Substitutions in a minibinder against a beta/gamma crystallin domain protein

The target was the Streptomyces killer toxin-like beta/gamma crystallin domain-containing protein from Streptosporangiaceae.

Target sequence: MKLAFPKVLTASAVALAALVTFTATPAHAIVKVGCNDTNYLWINNNQGQDDHCFAQAGSVGVAIYGVEYIGAGNNNVAITYIDDLGGPEVGMLLGRGDYWVYDRPGHDWIHKITRIRIL

Starting binder sequence: DVEKIKKEAKNVLKLAFIYHKIFAEKGDKEEADKVFDILEQKLDELIKKAKEIEDEDARKKVLKRLQGKRKFIRKMRQVVKKA

In silico complex, binder last:
Amino acid sequence: MKLAFPKVLTASAVALAALVTFTATPAHAIVKVGCNDTNYLWINNNQGQDDHCFAQAGSVGVAIYGVEYIGAGNNNVAITYIDDLGGPEVGMLLGRGDYWVYDRPGHDWIHKITRIRIL
Amino acid sequence: DVEKIKKEAKNVLKLAFIYHKIFAEKGDKEEADKVFDILEQKLDELIKKAKEIEDEDARKKVLKRLQGKRKFIRKMRQVVKKA
């Protein structure tokens, strides 16, 4: 999958005119927002103590550990995660209004979310 | 016991997500209010049961997670009201 980010936006001074304009050119960038609206992508982690909320289309690498539930809110999202420490990256798709709540016996959370994408 | 309380809280949260979606799409605010009353009442019952857990460490952890879920569900309720 080409989840290419303009990562080189930080790396290449030589393509400066184009790189400078790319910060204004991408129509959207996924942004982390305050968790005050359940219409945002909502990720709860750290034994229920922390919340991370995101809005706008785009993709970003993250390191969110111990995830107990995810609400897609008003978004279609793709989540890349590692279920157990040492395991492989896997994906889940959540449509608008969909959710994921961890309910595997003896296990209360996803080890780590590594990437999120709002479509 | 602790595992039963945790399972019931997860079920309340799942139902809250399901009804949040339904009411966001079909906007019956009076019916939404009744459903969320029932869900919050169940969660308050679980909080009361959790306060009686003998193991202090387990009690504190379970209560913190239940209170977090109650706070989240109340935010869902606010969003449905505005819709």

All structures and binding outcomes here were predicted from models rather than measured.

The first round made A24N, and predicted binding improved. Ala24, on the binder's helix 1, had no lasting contact with the target, whereas asparagine hydrogen-bonded to the target's Asn39. The amide probably helped by reaching a polar loop that a methyl group could not engage. The substitution was kept.

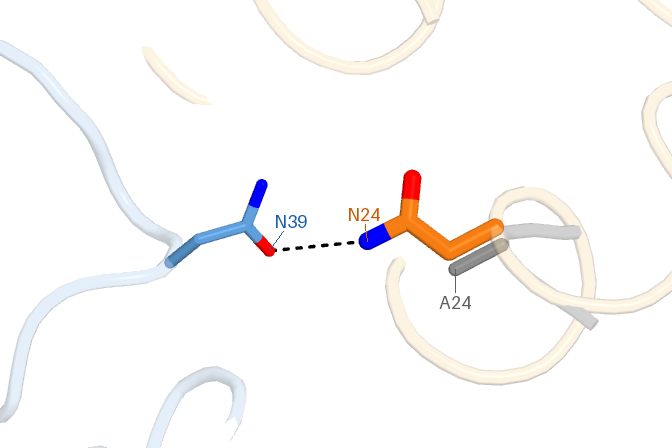
A24N beside target Asn39, with the old side chain in gray, the new one in orange and the target in blue. Here and below, any dashes link polar atoms that lie close in one sampled model; the text follows the consensus of the predictions, so the two can differ.

With H20Q+R65Y+F72V+V79K, computed binding went far down, and the set was dropped. On binder helix 3, Tyr65 lacked arginine's salt bridges to target Glu68 and Asp108, and Val72 no longer reached target Thr38. Binder Gln20 lost histidine's hydrogen bond to that threonine, while Lys79 gained packing as the binder shifted. Lost charge pairing and aromatic bulk were both plausible causes.

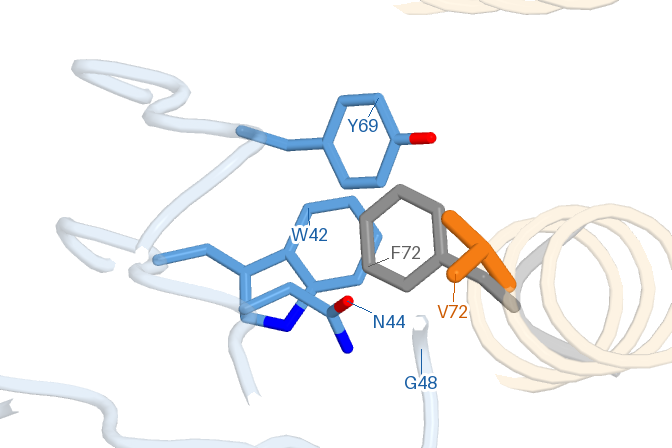
F72V with target Trp42, Asn44, Gly48 and Tyr69, the old binder superimposed on the new pose.

K6E+L13N+F17Y+G68S was predicted to bind far worse and was discarded. This variant could not be placed reliably, so only the old contacts offered clues. Binder Lys6 had paired with target Asp108, which glutamate might repel, and binder Leu13 and Phe17 had covered target Tyr69 and Val101, where added polarity might be unwelcome.

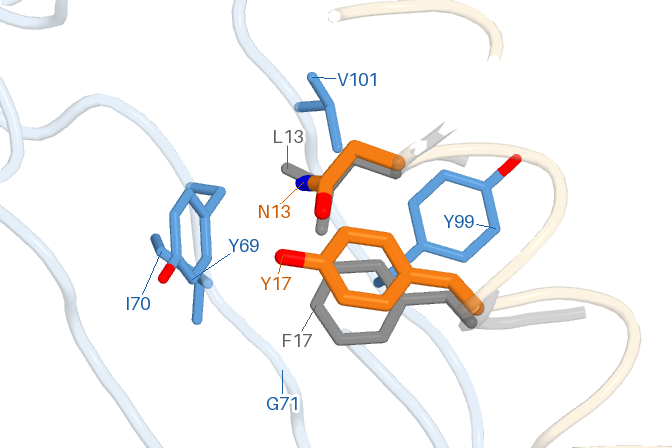
F17Y and L13N overlaid on the earlier pose, with target Tyr69, Ile70, Gly71, Tyr99 and Val101.

Round four, K14I+F72Y, came out far behind in the prediction and was not kept. Binder Ile14 still lay against target Tyr99 and Val101 but lost the salt bridge to Asp103. Binder Tyr72 kept phenylalanine's partners, although its hydroxyl may have been costly to bury. Either substitution could have been responsible.

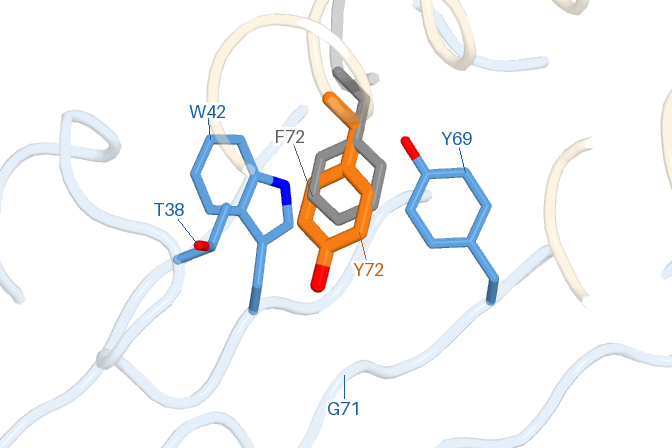
F72Y among target Thr38, Trp42, Tyr69 and Gly71.

K64Y+R65H sharply decreased predicted affinity and was set aside. Binder Tyr64 extended that position's packing from target Gln49 to Gln47, but binder His65 only grazed the target. As in round two, the salt bridges to target Glu68 and Asp108 vanished, suggesting that these acids favored a long, positively charged partner.

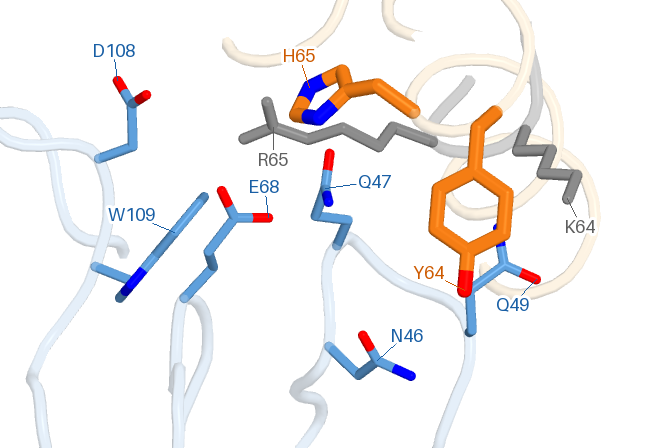
R65H and K64Y with target Asn46, Gln47, Gln49, Glu68, Asp108 and Trp109.

Round six introduced K10R+H20Q+K51E+K64R, and computed binding went up. Binder Arg10 traded a hydrogen bond to the target's Tyr102 backbone for a salt bridge with Asp103. Binder Arg64 kept lysine's packing against target Gln49, added packing against Gln47, and hydrogen-bonded to Asn46, Gln47 and, through backbone, Gln49. Binder Gln20 touched target Thr38 without a hydrogen bond, and Glu51, on binder helix 2, stayed clear of the interface. The arginines offered a plausible explanation, but no substitution was isolated. All four joined A24N in the best design so far.

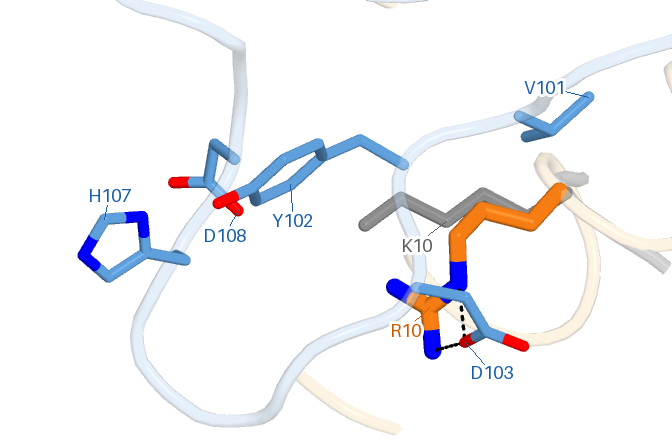
K10R with target Val101, Tyr102, Asp103, His107 and Asp108.

R10W+Q20I+F23S+G68Q greatly reduced predicted binding and was rejected. Binder Trp10 spread over more of the target but gave up the salt bridge to Asp103. Binder Ser23 lost phenylalanine's contact with target Thr38, which binder Ile20 retained, and binder Gln68 settled against target Gly48. The added packing apparently could not offset the losses.

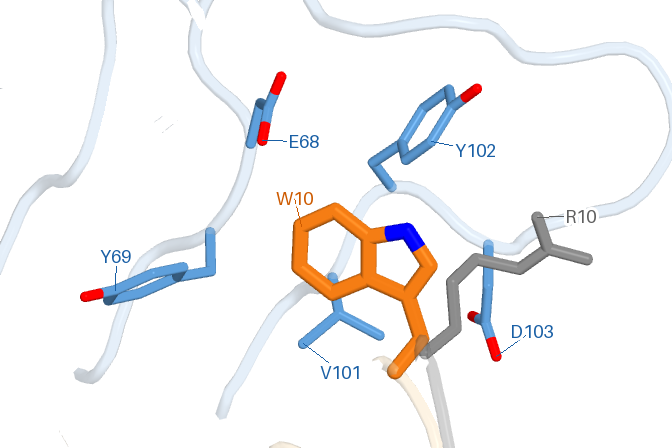
R10W with target Glu68, Tyr69, Val101, Tyr102 and Asp103.

M76Y, on binder helix 3, was predicted to bind worse, so methionine stayed. Both side chains rested on target Thr38 and Trp42, but with tyrosine present, binder Asn24 lost its packing against that threonine and its hydrogen bond to the threonine's backbone. The rigid ring may have disturbed a site that flexible methionine fitted.

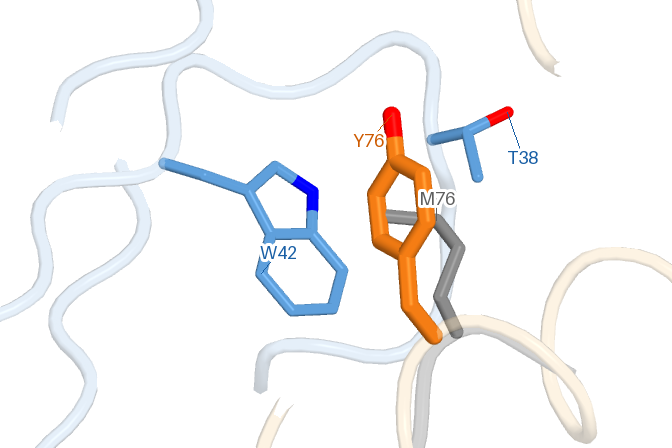
M76Y beside target Thr38 and Trp42.

After R64N, predicted affinity decreased, and arginine was retained. Binder Asn64 still hydrogen-bonded to target Gln47 and Gln49, but it neither packed against them nor reached Asn46. It was probably too short to cover this part of the target.

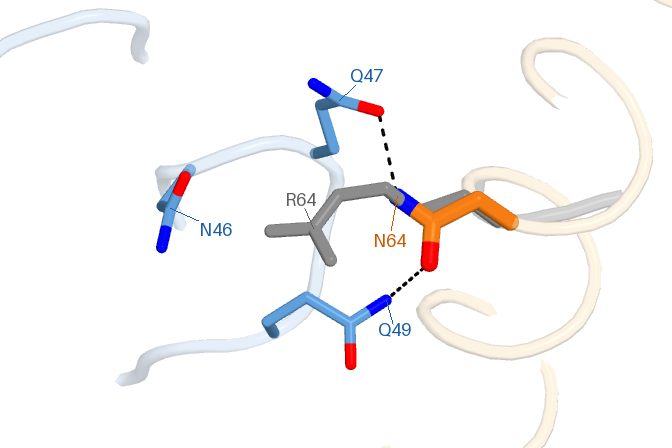
R64N with target Asn46, Gln47 and Gln49.

Round ten made F17L, and computed binding went down steeply. Phe17, on binder helix 1, had lain across target Tyr69, Ile70, Gly71, Tyr99 and Val101, whereas leucine reached only the tyrosines. Neighboring binder residues also lost packing. This strand surface, left open by glycine, seemed to need a broad, flat ring as well as hydrophobicity. Phenylalanine was kept.

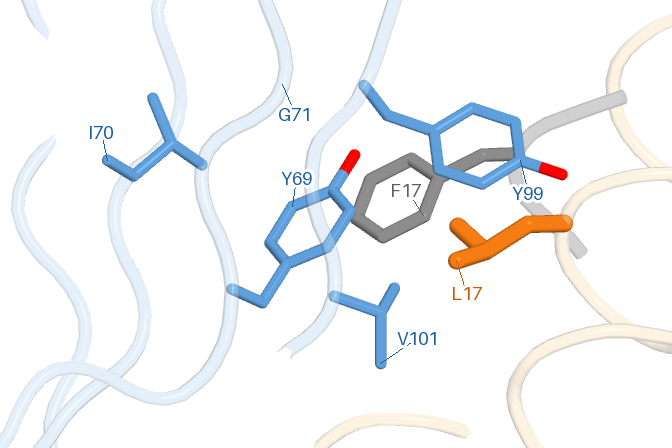
F17L against target Tyr69, Ile70, Gly71, Tyr99 and Val101.

R64Y left predicted binding essentially unchanged, and the best design so far kept arginine. Binder Tyr64 lost the hydrogen bonds to target Asn46 and Gln47 but preserved the packing against Gln47 and Gln49 and the backbone hydrogen bond. Taken with R64N, this suggested that coverage mattered more here than side-chain hydrogen bonds. It also pointed to R65H as the likelier liability in round five, although the background differed.

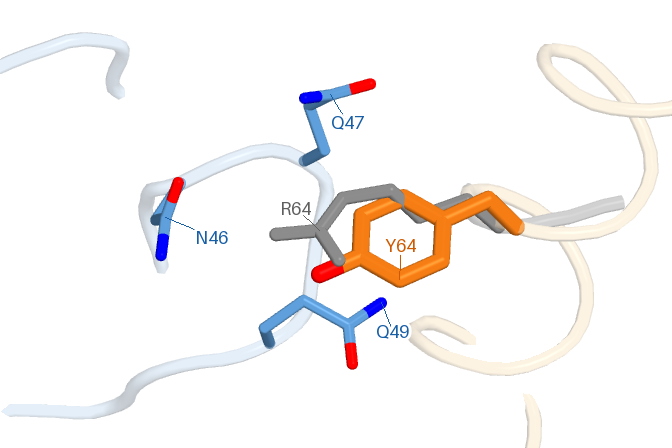
R64Y with target Asn46, Gln47 and Gln49.

L13I+I18E came out ahead in the prediction, and both substitutions were carried forward. Binder Ile13 contacted target Tyr69 as leucine had. Binder Ile18 had only brushed target Tyr99, whereas Glu18 lay against it and formed a hydrogen bond. A carboxylate suits a tyrosine hydroxyl, which could explain the gain, but neither substitution was tested alone.

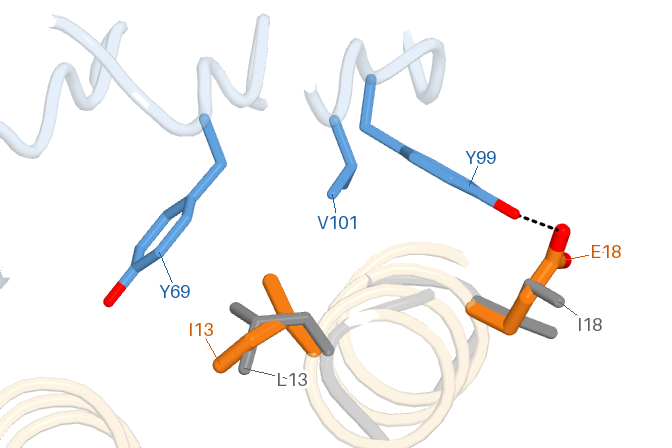
L13I and I18E with target Tyr69, Tyr99 and Val101.

With F72D, predicted affinity decreased greatly, and phenylalanine remained. Binder Asp72 still touched target Trp42 and Tyr69 and added hydrogen bonds to Asn44 and Tyr69, but it sat close to the target's Asp51. Charge repulsion and the loss of a ring among aromatic neighbors probably outweighed the new bonds.

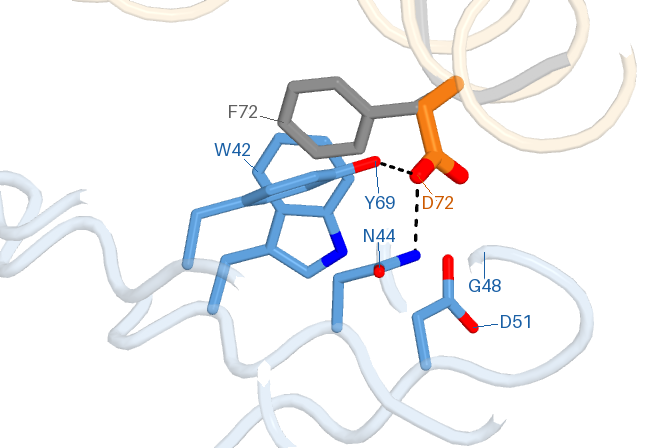
F72D with target Trp42, Asn44, Gly48, Asp51 and Tyr69.

K21I reduced predicted binding and was not adopted. At this position on binder helix 1, lysine and isoleucine both rested against target Gly97, so the contacts did not explain the result.

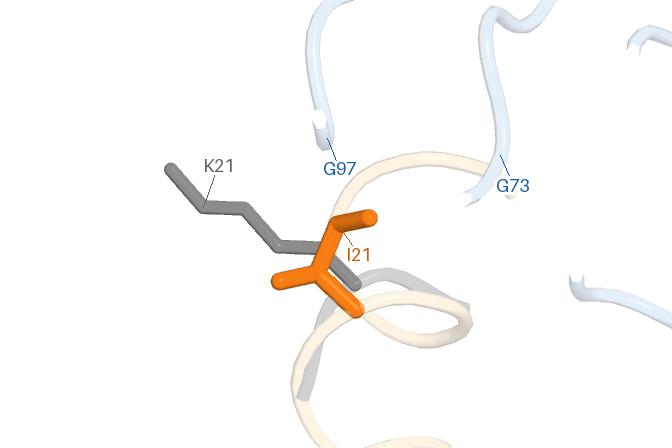
K21I near target Gly73 and Gly97.

For K6R+V79Q, computed binding went far down, and the pair was dropped. Binder Arg6 preserved the salt bridge to target Asp108. Binder Gln79 packed more widely than valine and hydrogen-bonded to the backbone of target Cys35 and Thr38, while binder Lys75 lost contact with that cysteine. These mostly added contacts did not account for so large a decline.

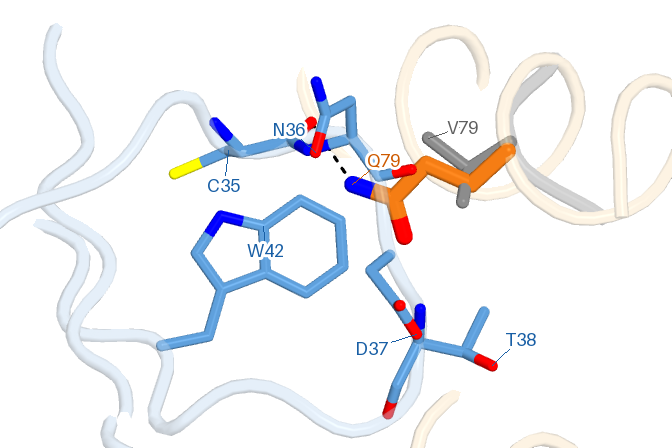
V79Q with target Cys35, Asn36, Asp37, Thr38 and Trp42.

F17T+K61T+R65I+K69F was predicted to bind far worse and was rejected. Binder Thr17 hydrogen-bonded to target Tyr69 but lost contact with Ile70, Gly71 and Val101. The helix 3 substitutions removed the salt bridges from binder Lys61, Arg65 and Lys69 to the target's acidic patch at Glu68 and Asp108. Both kinds of loss echoed earlier rounds, but their shares could not be separated.

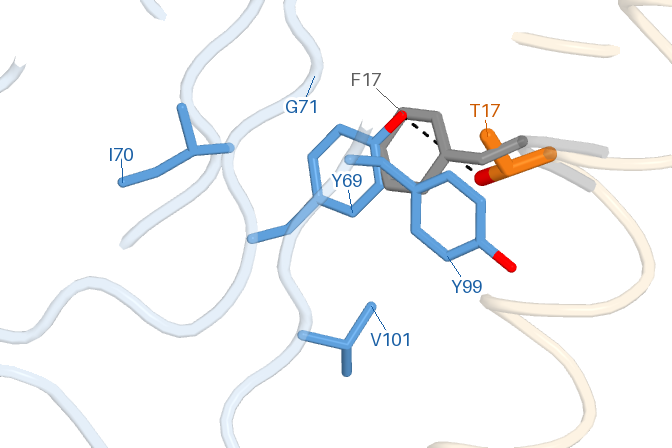
F17T against target Tyr69, Ile70, Gly71, Tyr99 and Val101.

The best design overall came from round twelve and carried K10R+L13I+I18E+H20Q+A24N+K51E+K64R. It was predicted to bind far better than the starting design, with a confidently modeled interface.

Final binder sequence: DVEKIKKEARNVIKLAFEYQKIFNEKGDKEEADKVFDILEQKLDELIKKAEEIEDEDARKKVLRRLQGKRKFIRKMRQVVKKA

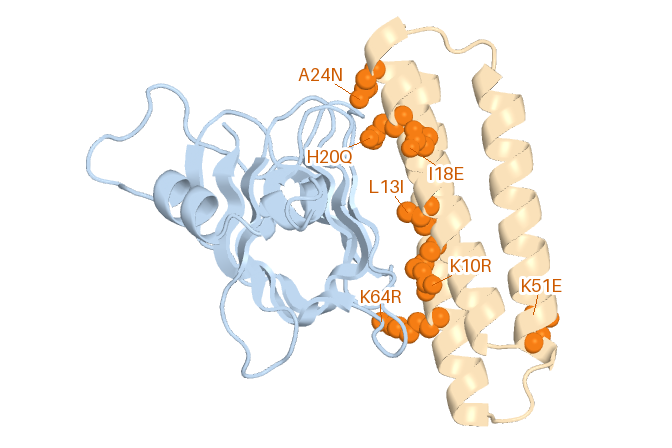
The final complex, with the target in pale blue, the binder in pale orange and side chains that differ from the start as orange spheres.

Overall, the predictions favored an aromatic center on binder helices 1 and 3, with Phe17 on the target strands around Tyr69, Gly71 and Tyr99, and Phe72 against target Trp42 and Tyr69. Around it they appeared to favor long, positively charged side chains, although this evidence came from combined substitutions: binder Arg10 and Lys14 near target Asp103, and binder Lys6, Lys61, Arg65 and Lys69 facing the target's Glu68 and Asp108 patch. Binder position 64 called for a large side chain, either arginine or tyrosine, over target Gln47 and Gln49. Polar partners suited the edges, namely binder Asn24 at the target's Thr38 and Asn39 loop, and possibly binder Glu18 at target Tyr99.

The predictions argued against shrinking binder position 17 or 64, placing an acid at 72, stripping away the positive charges, or exchanging Met76 for tyrosine or Lys21 for isoleucine. Extra contacts alone were no assurance of better predicted binding.